Scientist: The target is the HTH-type transcriptional repressor YtrA, from Actinomycetota.

Target sequence: MLITVDPTSAVPLFDQIATAVRLAVVRGELGAGERLPSARELAESLDLNVHTVLHAYRTLREEGLLEVRRGRGATVSTSGGRDFRDLRAALDTLAAEGDRLGLTRQALAGLLTHEETR

Starting minibinder: NMLEIARAEIRADIQAMIERMKNAKNAEEAEDIDEDIMDELYDKYPSPESVKILEELFDEYSKEIDAVEEELEQ

Modelled complex:
Amino acid sequence: MLITVDPTSAVPLFDQIATAVRLAVVRGELGAGERLPSARELAESLDLNVHTVLHAYRTLREEGLLEVRRGRGATVSTSGGRDFRDLRAALDTLAAEGDRLGLTRQALAGLLTHEETR
Amino acid sequence: NMLEIARAEIRADIQAMIERMKNAKNAEEAEDIDEDIMDELYDKYPSPESVKILEELFDEYSKEIDAVEEELEQ
């Protein structure tokens, strides 16, 4: 798994890391039970504060995507038998419809997060 | 202002964390303290503005935190 970050982005670094891992899991590049580097290993490789990576791992643990154990690093959660194939297909469909209708990815994301769409 | 008050409080909490880490029996215990306090601080200060302050302050203290852990590894 290759993770890169952009320190000049307005997106906080922990959020960039969490997004990269989340995408890898949803795309099937990281499978259930697969081990990620420890927060210290990843922070060292990215030249980042370890607390930034710990925050990202905490976020993913709270989402149920990772199991994080003190001193043992993180693994992709095996609970729930999650299969992201239907989600990936739905995301592809949404992206294609957005392209057809001339909606940007930002506009689509806004529709998903806006409370009025519910 | 209210954000400067929160920054001062968070700074004090991180400094107290570092003092507890210095009294750890080994590097593993110091790392556990670091992770536990970090989780507590993010729970205590959940607003986006506070999270930004937490990130800034942990970055500011990162070399001191690393030095404590490195000393305990010897």

Colleague: All structures and effects discussed here are a model's predictions, unverified by measurement.

Scientist: With the starting binder as the template, is D34E better, worse or a tie?

Colleague: Predicted worse. D34, on binder helix 2, packs against and hydrogen-bonds to target H51. Glutamate reaches further, which may spoil that fit here, but the design has no reliable placement to confirm it.

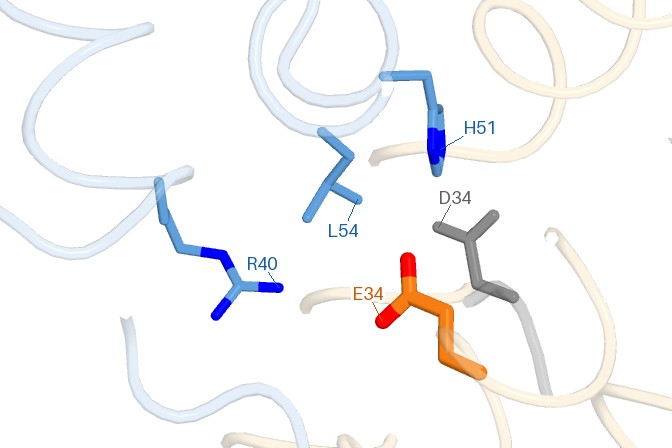
D34E near target R40, H51 and L54, with the old side chain gray, the new orange and target residues blue. Each close-up shows one of several predicted models, with close polar atoms joined by dashes; the discussion ignores those that don't recur across predictions.

Scientist: What does Y42S/F58K do to the interaction?

Colleague: It loosens it greatly in the prediction, leaving no dependable pose. Y42 on helix 2 rests against target H55, and F58 on helix 3 against target H51. Losing either aromatic ring could be responsible.

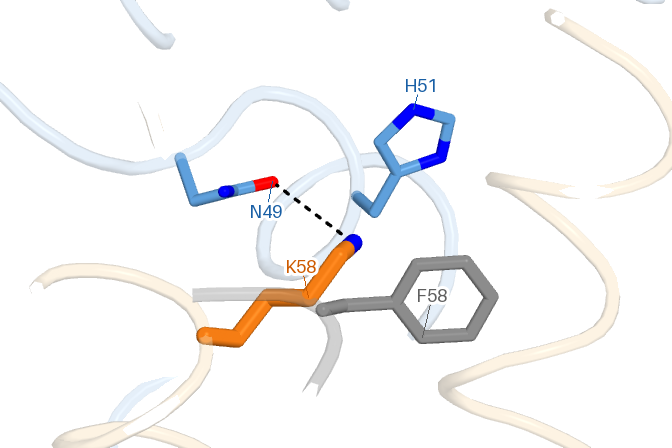
F58K with target N49 and H51.

Scientist: What's the likely effect of D39F/D59A?

Colleague: Likely a loss in binding. Binder D39 forms salt bridges with target R58 and R61, while binder D59 only grazes target N49. Both charges go, and with the docking uncertain, I can't separate their effects.

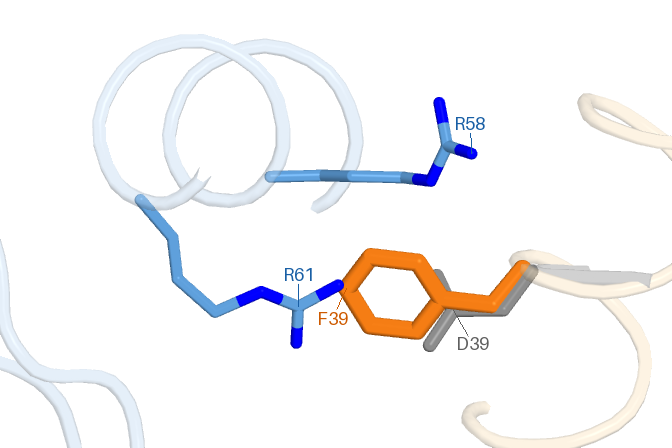
D39F, laid onto the template's pose, with target R58 and R61.

Scientist: Say we put in E35R/D39F/Y42F. Gain, loss or no real change?

Colleague: A predicted gain, and this becomes the template. F39 trades the salt bridges for packing against target L54, R58, R61 and V68. R35 keeps the contact with target L54 and adds V68, while F42 keeps target H55 and adds R58. Arginine stems offer greasy surface, so broader packing plausibly helps, though no single substitution can take the credit.

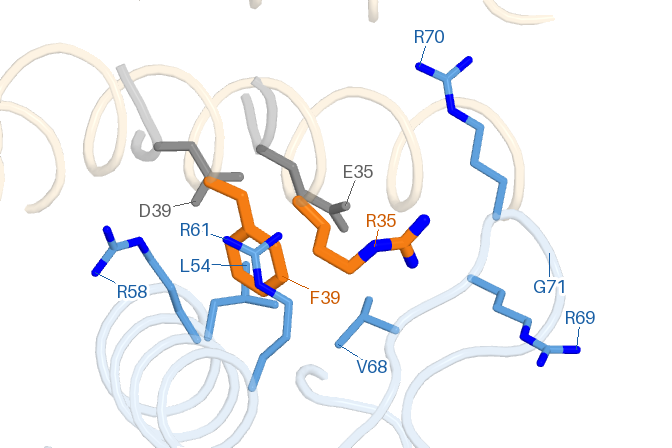
E35R/D39F with target L54, R58, R61 and V68 through G71.

Scientist: Does D43Q make the binder stickier?

Colleague: No, far less sticky by prediction, with no settled binding mode. Binder D43 pairs with target R58, despite lying near the like-charged target E62. A negative charge may be useful beside that arginine.

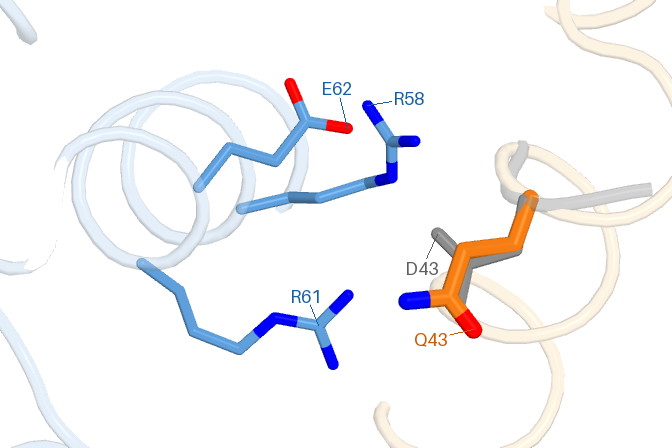
D43Q, laid onto the template's pose, with target R58, R61 and E62.

Scientist: How would you tag F42L?

Colleague: Better, as modelled, so it joins the template. Leucine packs against target H55 and R58 just as phenylalanine does, so a ring seems unnecessary. Elsewhere, binder D66 replaces E73 in a salt bridge to target R40, and binder E55 stops packing against target H55. These contacts don't clearly explain the gain.

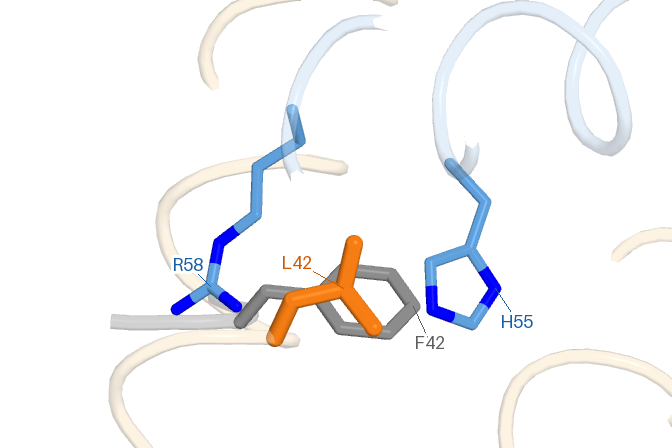
F42L with target H55 and R58.

Scientist: What does E31Y/D32Q/L42N do to the interaction?

Colleague: It is predicted to loosen it sharply, and the placement becomes unreliable. In the template, E31 just brushes target R40, D32 lies against target R70, and L42 covers target H55 and R58. Removing acids near arginines could hurt, as could making position 42 polar.

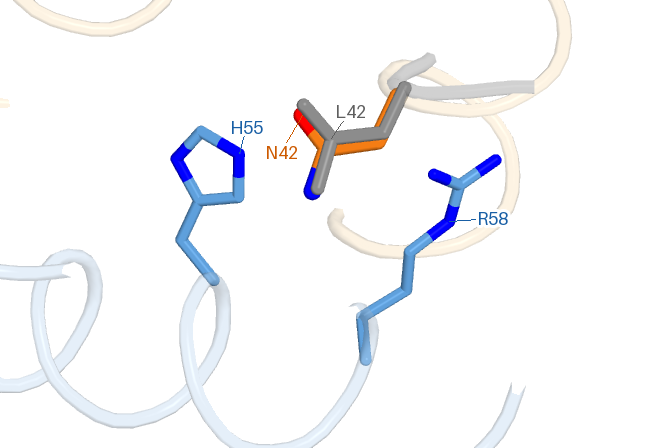
L42N, laid onto the template's pose, with target H55 and R58.

Scientist: What's the likely effect of E31W/D36E/F58Q?

Colleague: Likely a large loss, without a trustworthy pose. The design adds bulk near target R40, lengthens the acid that pairs with target R70, and removes the ring against target H51. Any of these might be the cause.

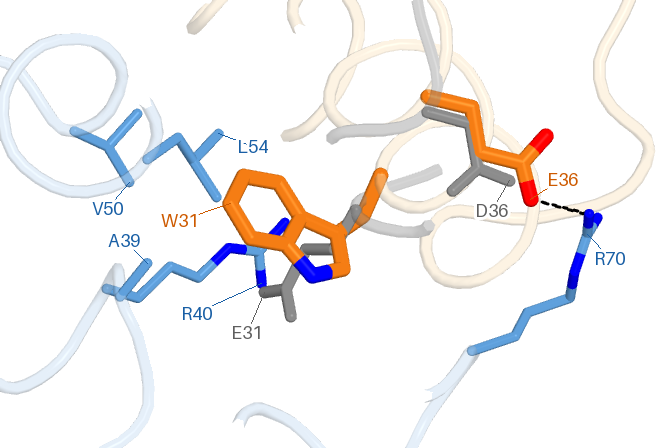
E31W/D36E with target A39, R40, V50, L54 and R70.

Scientist: Suppose we introduce D32G/I65M. Gain, loss or neither?

Colleague: A large predicted loss, with no clear docking. Glycine removes the side chain touching target R70 and tends to weaken helices. Methionine replaces a branched side chain against target H51 with a more flexible one. Their shares are unknown.

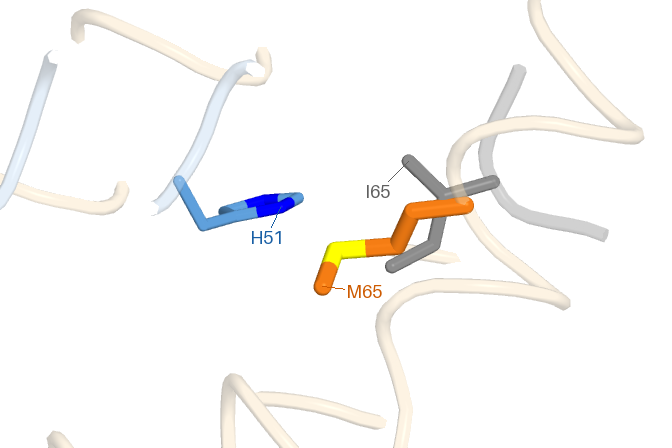
I65M with target H51.

Scientist: Is the binder stickier with D32L/D43E/S62D?

Colleague: No, it's expected to be much less sticky, and its position is unresolved. The design removes the acid beside target R70, lengthens the one paired with target R58, and adds one where binder S62 skims target N49. I can't single out a cause.

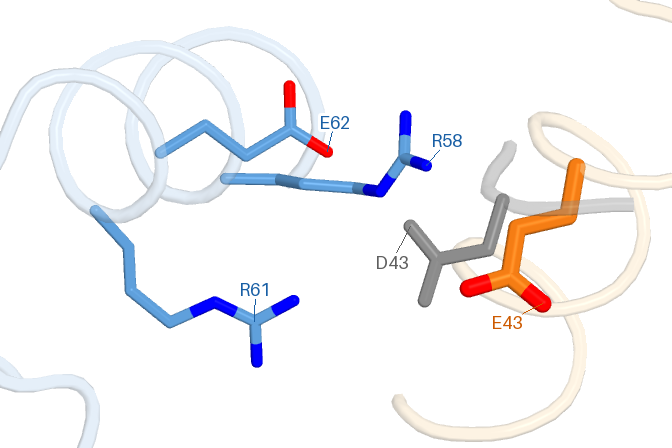
D43E with target R58, R61 and E62.

Scientist: Better, worse or a tie for M38Q?

Colleague: Predicted far worse, with no convincing pose. M38, on helix 2, nestles against target H51, L54 and H55. Glutamine is similar in size but polar, which suggests this spot needs a hydrophobic side chain.

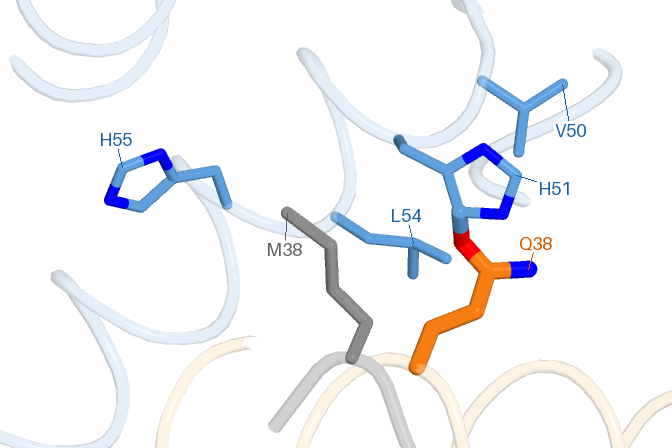
M38Q with target V50, H51, L54 and H55.

Scientist: How does D34L/F39M/D43N affect the interaction?

Colleague: It loosens it in the model. L34 leaves target H51 for V50 and L54. M39 keeps target R58 and V68 and adds Y57, but loses L54 and R61. N43 holds target R58 by a hydrogen bond in place of a salt bridge. Binder E55 and D59 gain hydrogen bonds to target H51 as I65 leaves it, apparently without making up the difference.

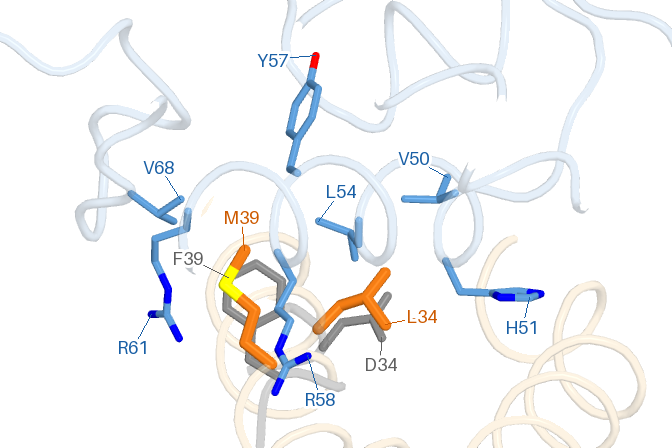
D34L/F39M with target V50, H51, L54, Y57, R58, R61 and V68.

Scientist: What's likely with E28D/L42E?

Colleague: Likely a steep loss in binding, with the arrangement left uncertain. E28, which touches target G71, is shortened, and a charge replaces the leucine against target H55 and R58. I suspect the lost hydrophobic contact, but both changes come together.

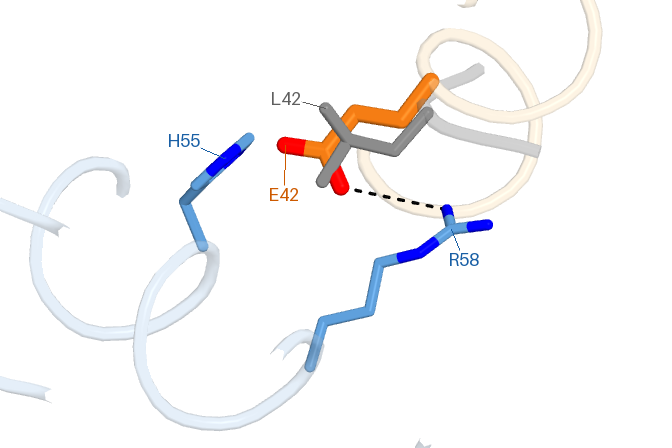
L42E with target H55 and R58.

Scientist: Say we make L42N alone. Gain, loss or no change?

Colleague: A large computed loss, again with no firm placement. Asparagine is near leucine's size, so polarity is the probable problem against target H55 and R58. This could by itself account for E31Y/D32Q/L42N, leaving its other substitutions unjudged.

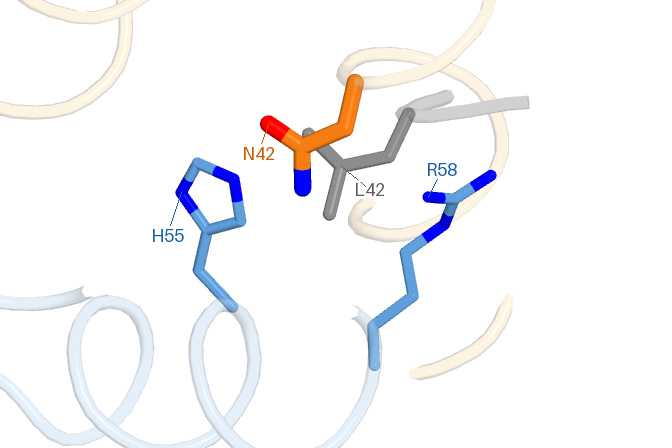
L42N with target H55 and R58.

Scientist: Does D34E make the current template stickier?

Colleague: Yes, predicted stickier, and it is carried forward. Position 34 gives up its hydrogen bond to target H51 and packs against target V50 and L54. Binder D59 now hydrogen-bonds to that histidine, while I65 loses touch with it. The same substitution hurts the starting design, so its value seems to depend on the changes since made at 35, 39 and 42.

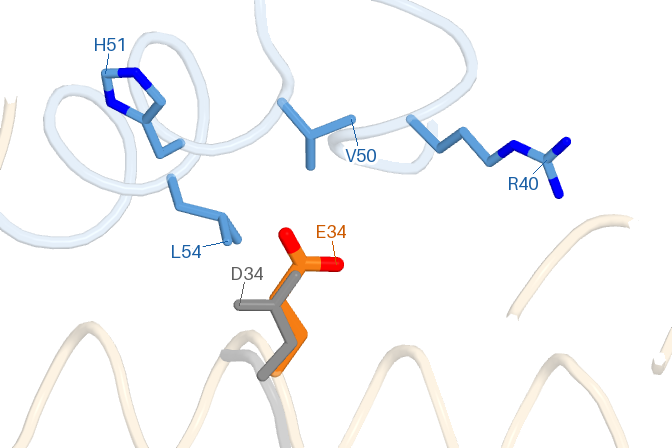
D34E with target R40, V50, H51 and L54.

Scientist: What tag does D43E get?

Colleague: A predicted tie, so the template keeps D43. Glutamate retains the charge but makes only glancing contact with target R58, so that salt bridge seems dispensable here. This casts suspicion on the other substitutions in D32L/D43E/S62D, although the template has since changed.

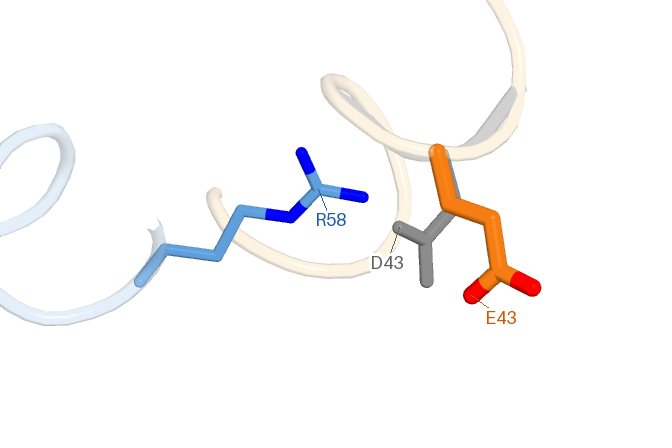
D43E with target R58.

Scientist: What does M38V/E55H do to the interaction?

Colleague: It tightens it in the prediction, giving a new template. V38 stays hydrophobic and keeps target L54, but lets go of H51. On helix 3, binder E55 packs against target H51 and hydrogen-bonds to target H55; the new histidine packs against and hydrogen-bonds to both. Valine may make room for it, but neither substitution is assessed alone.

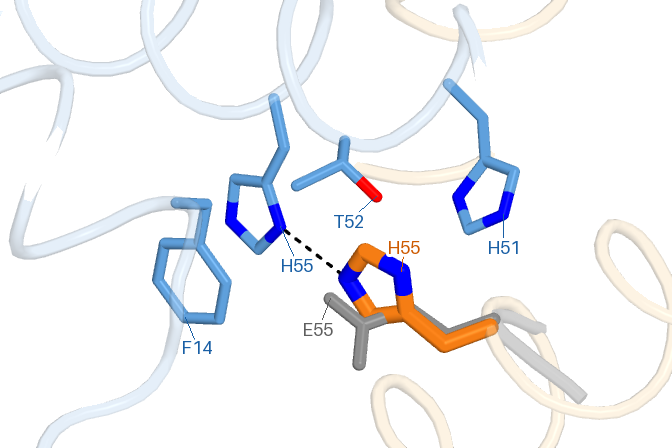
E55H with target F14, H51, T52 and H55.

Scientist: Which design is best overall?

Colleague: That last one, combining D34E/E35R/M38V/D39F/Y42L/E55H. It is predicted to bind far better than the start, with a confidently modelled interface.

Final sequence: NMLEIARAEIRADIQAMIERMKNAKNAEEAEDIERDIVFELLDKYPSPESVKILHELFDEYSKEIDAVEEELEQ

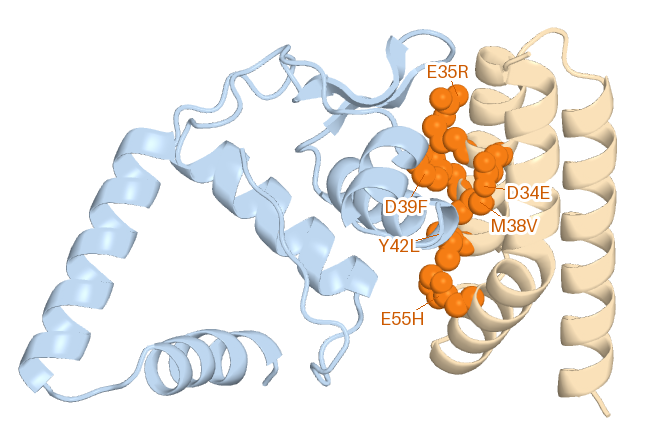
The final complex, with the target pale blue, the binder pale orange and side chains that differ from the start as orange spheres.

Scientist: So what does this target want from a binder?

Colleague: The predictions favor a hydrophobic stripe on binder helix 2: valine or methionine at 38 against target L54, phenylalanine at 39 across target L54, R58, R61 and V68, and leucine at 42 against target H55 and R58. Binder R35 and, in this setting, E34 extend the packing.

On helix 3, they favor histidine at 55 against the target's H51 and H55, with binder F58 packing on target H51 and binder D59 hydrogen-bonding to target N49 and H51.

Around these sit binder acids facing target arginines: D32 and D36 at R70, aspartate or glutamate at 43 by R58, and E34, D66 and E69 at R40.

Avoid glutamine at binder positions 38 and 43, and small polar or charged side chains at 42. Designs replacing binder D32 or F58 also fare badly in the predictions, though always alongside other substitutions, so the case for keeping those is less certain.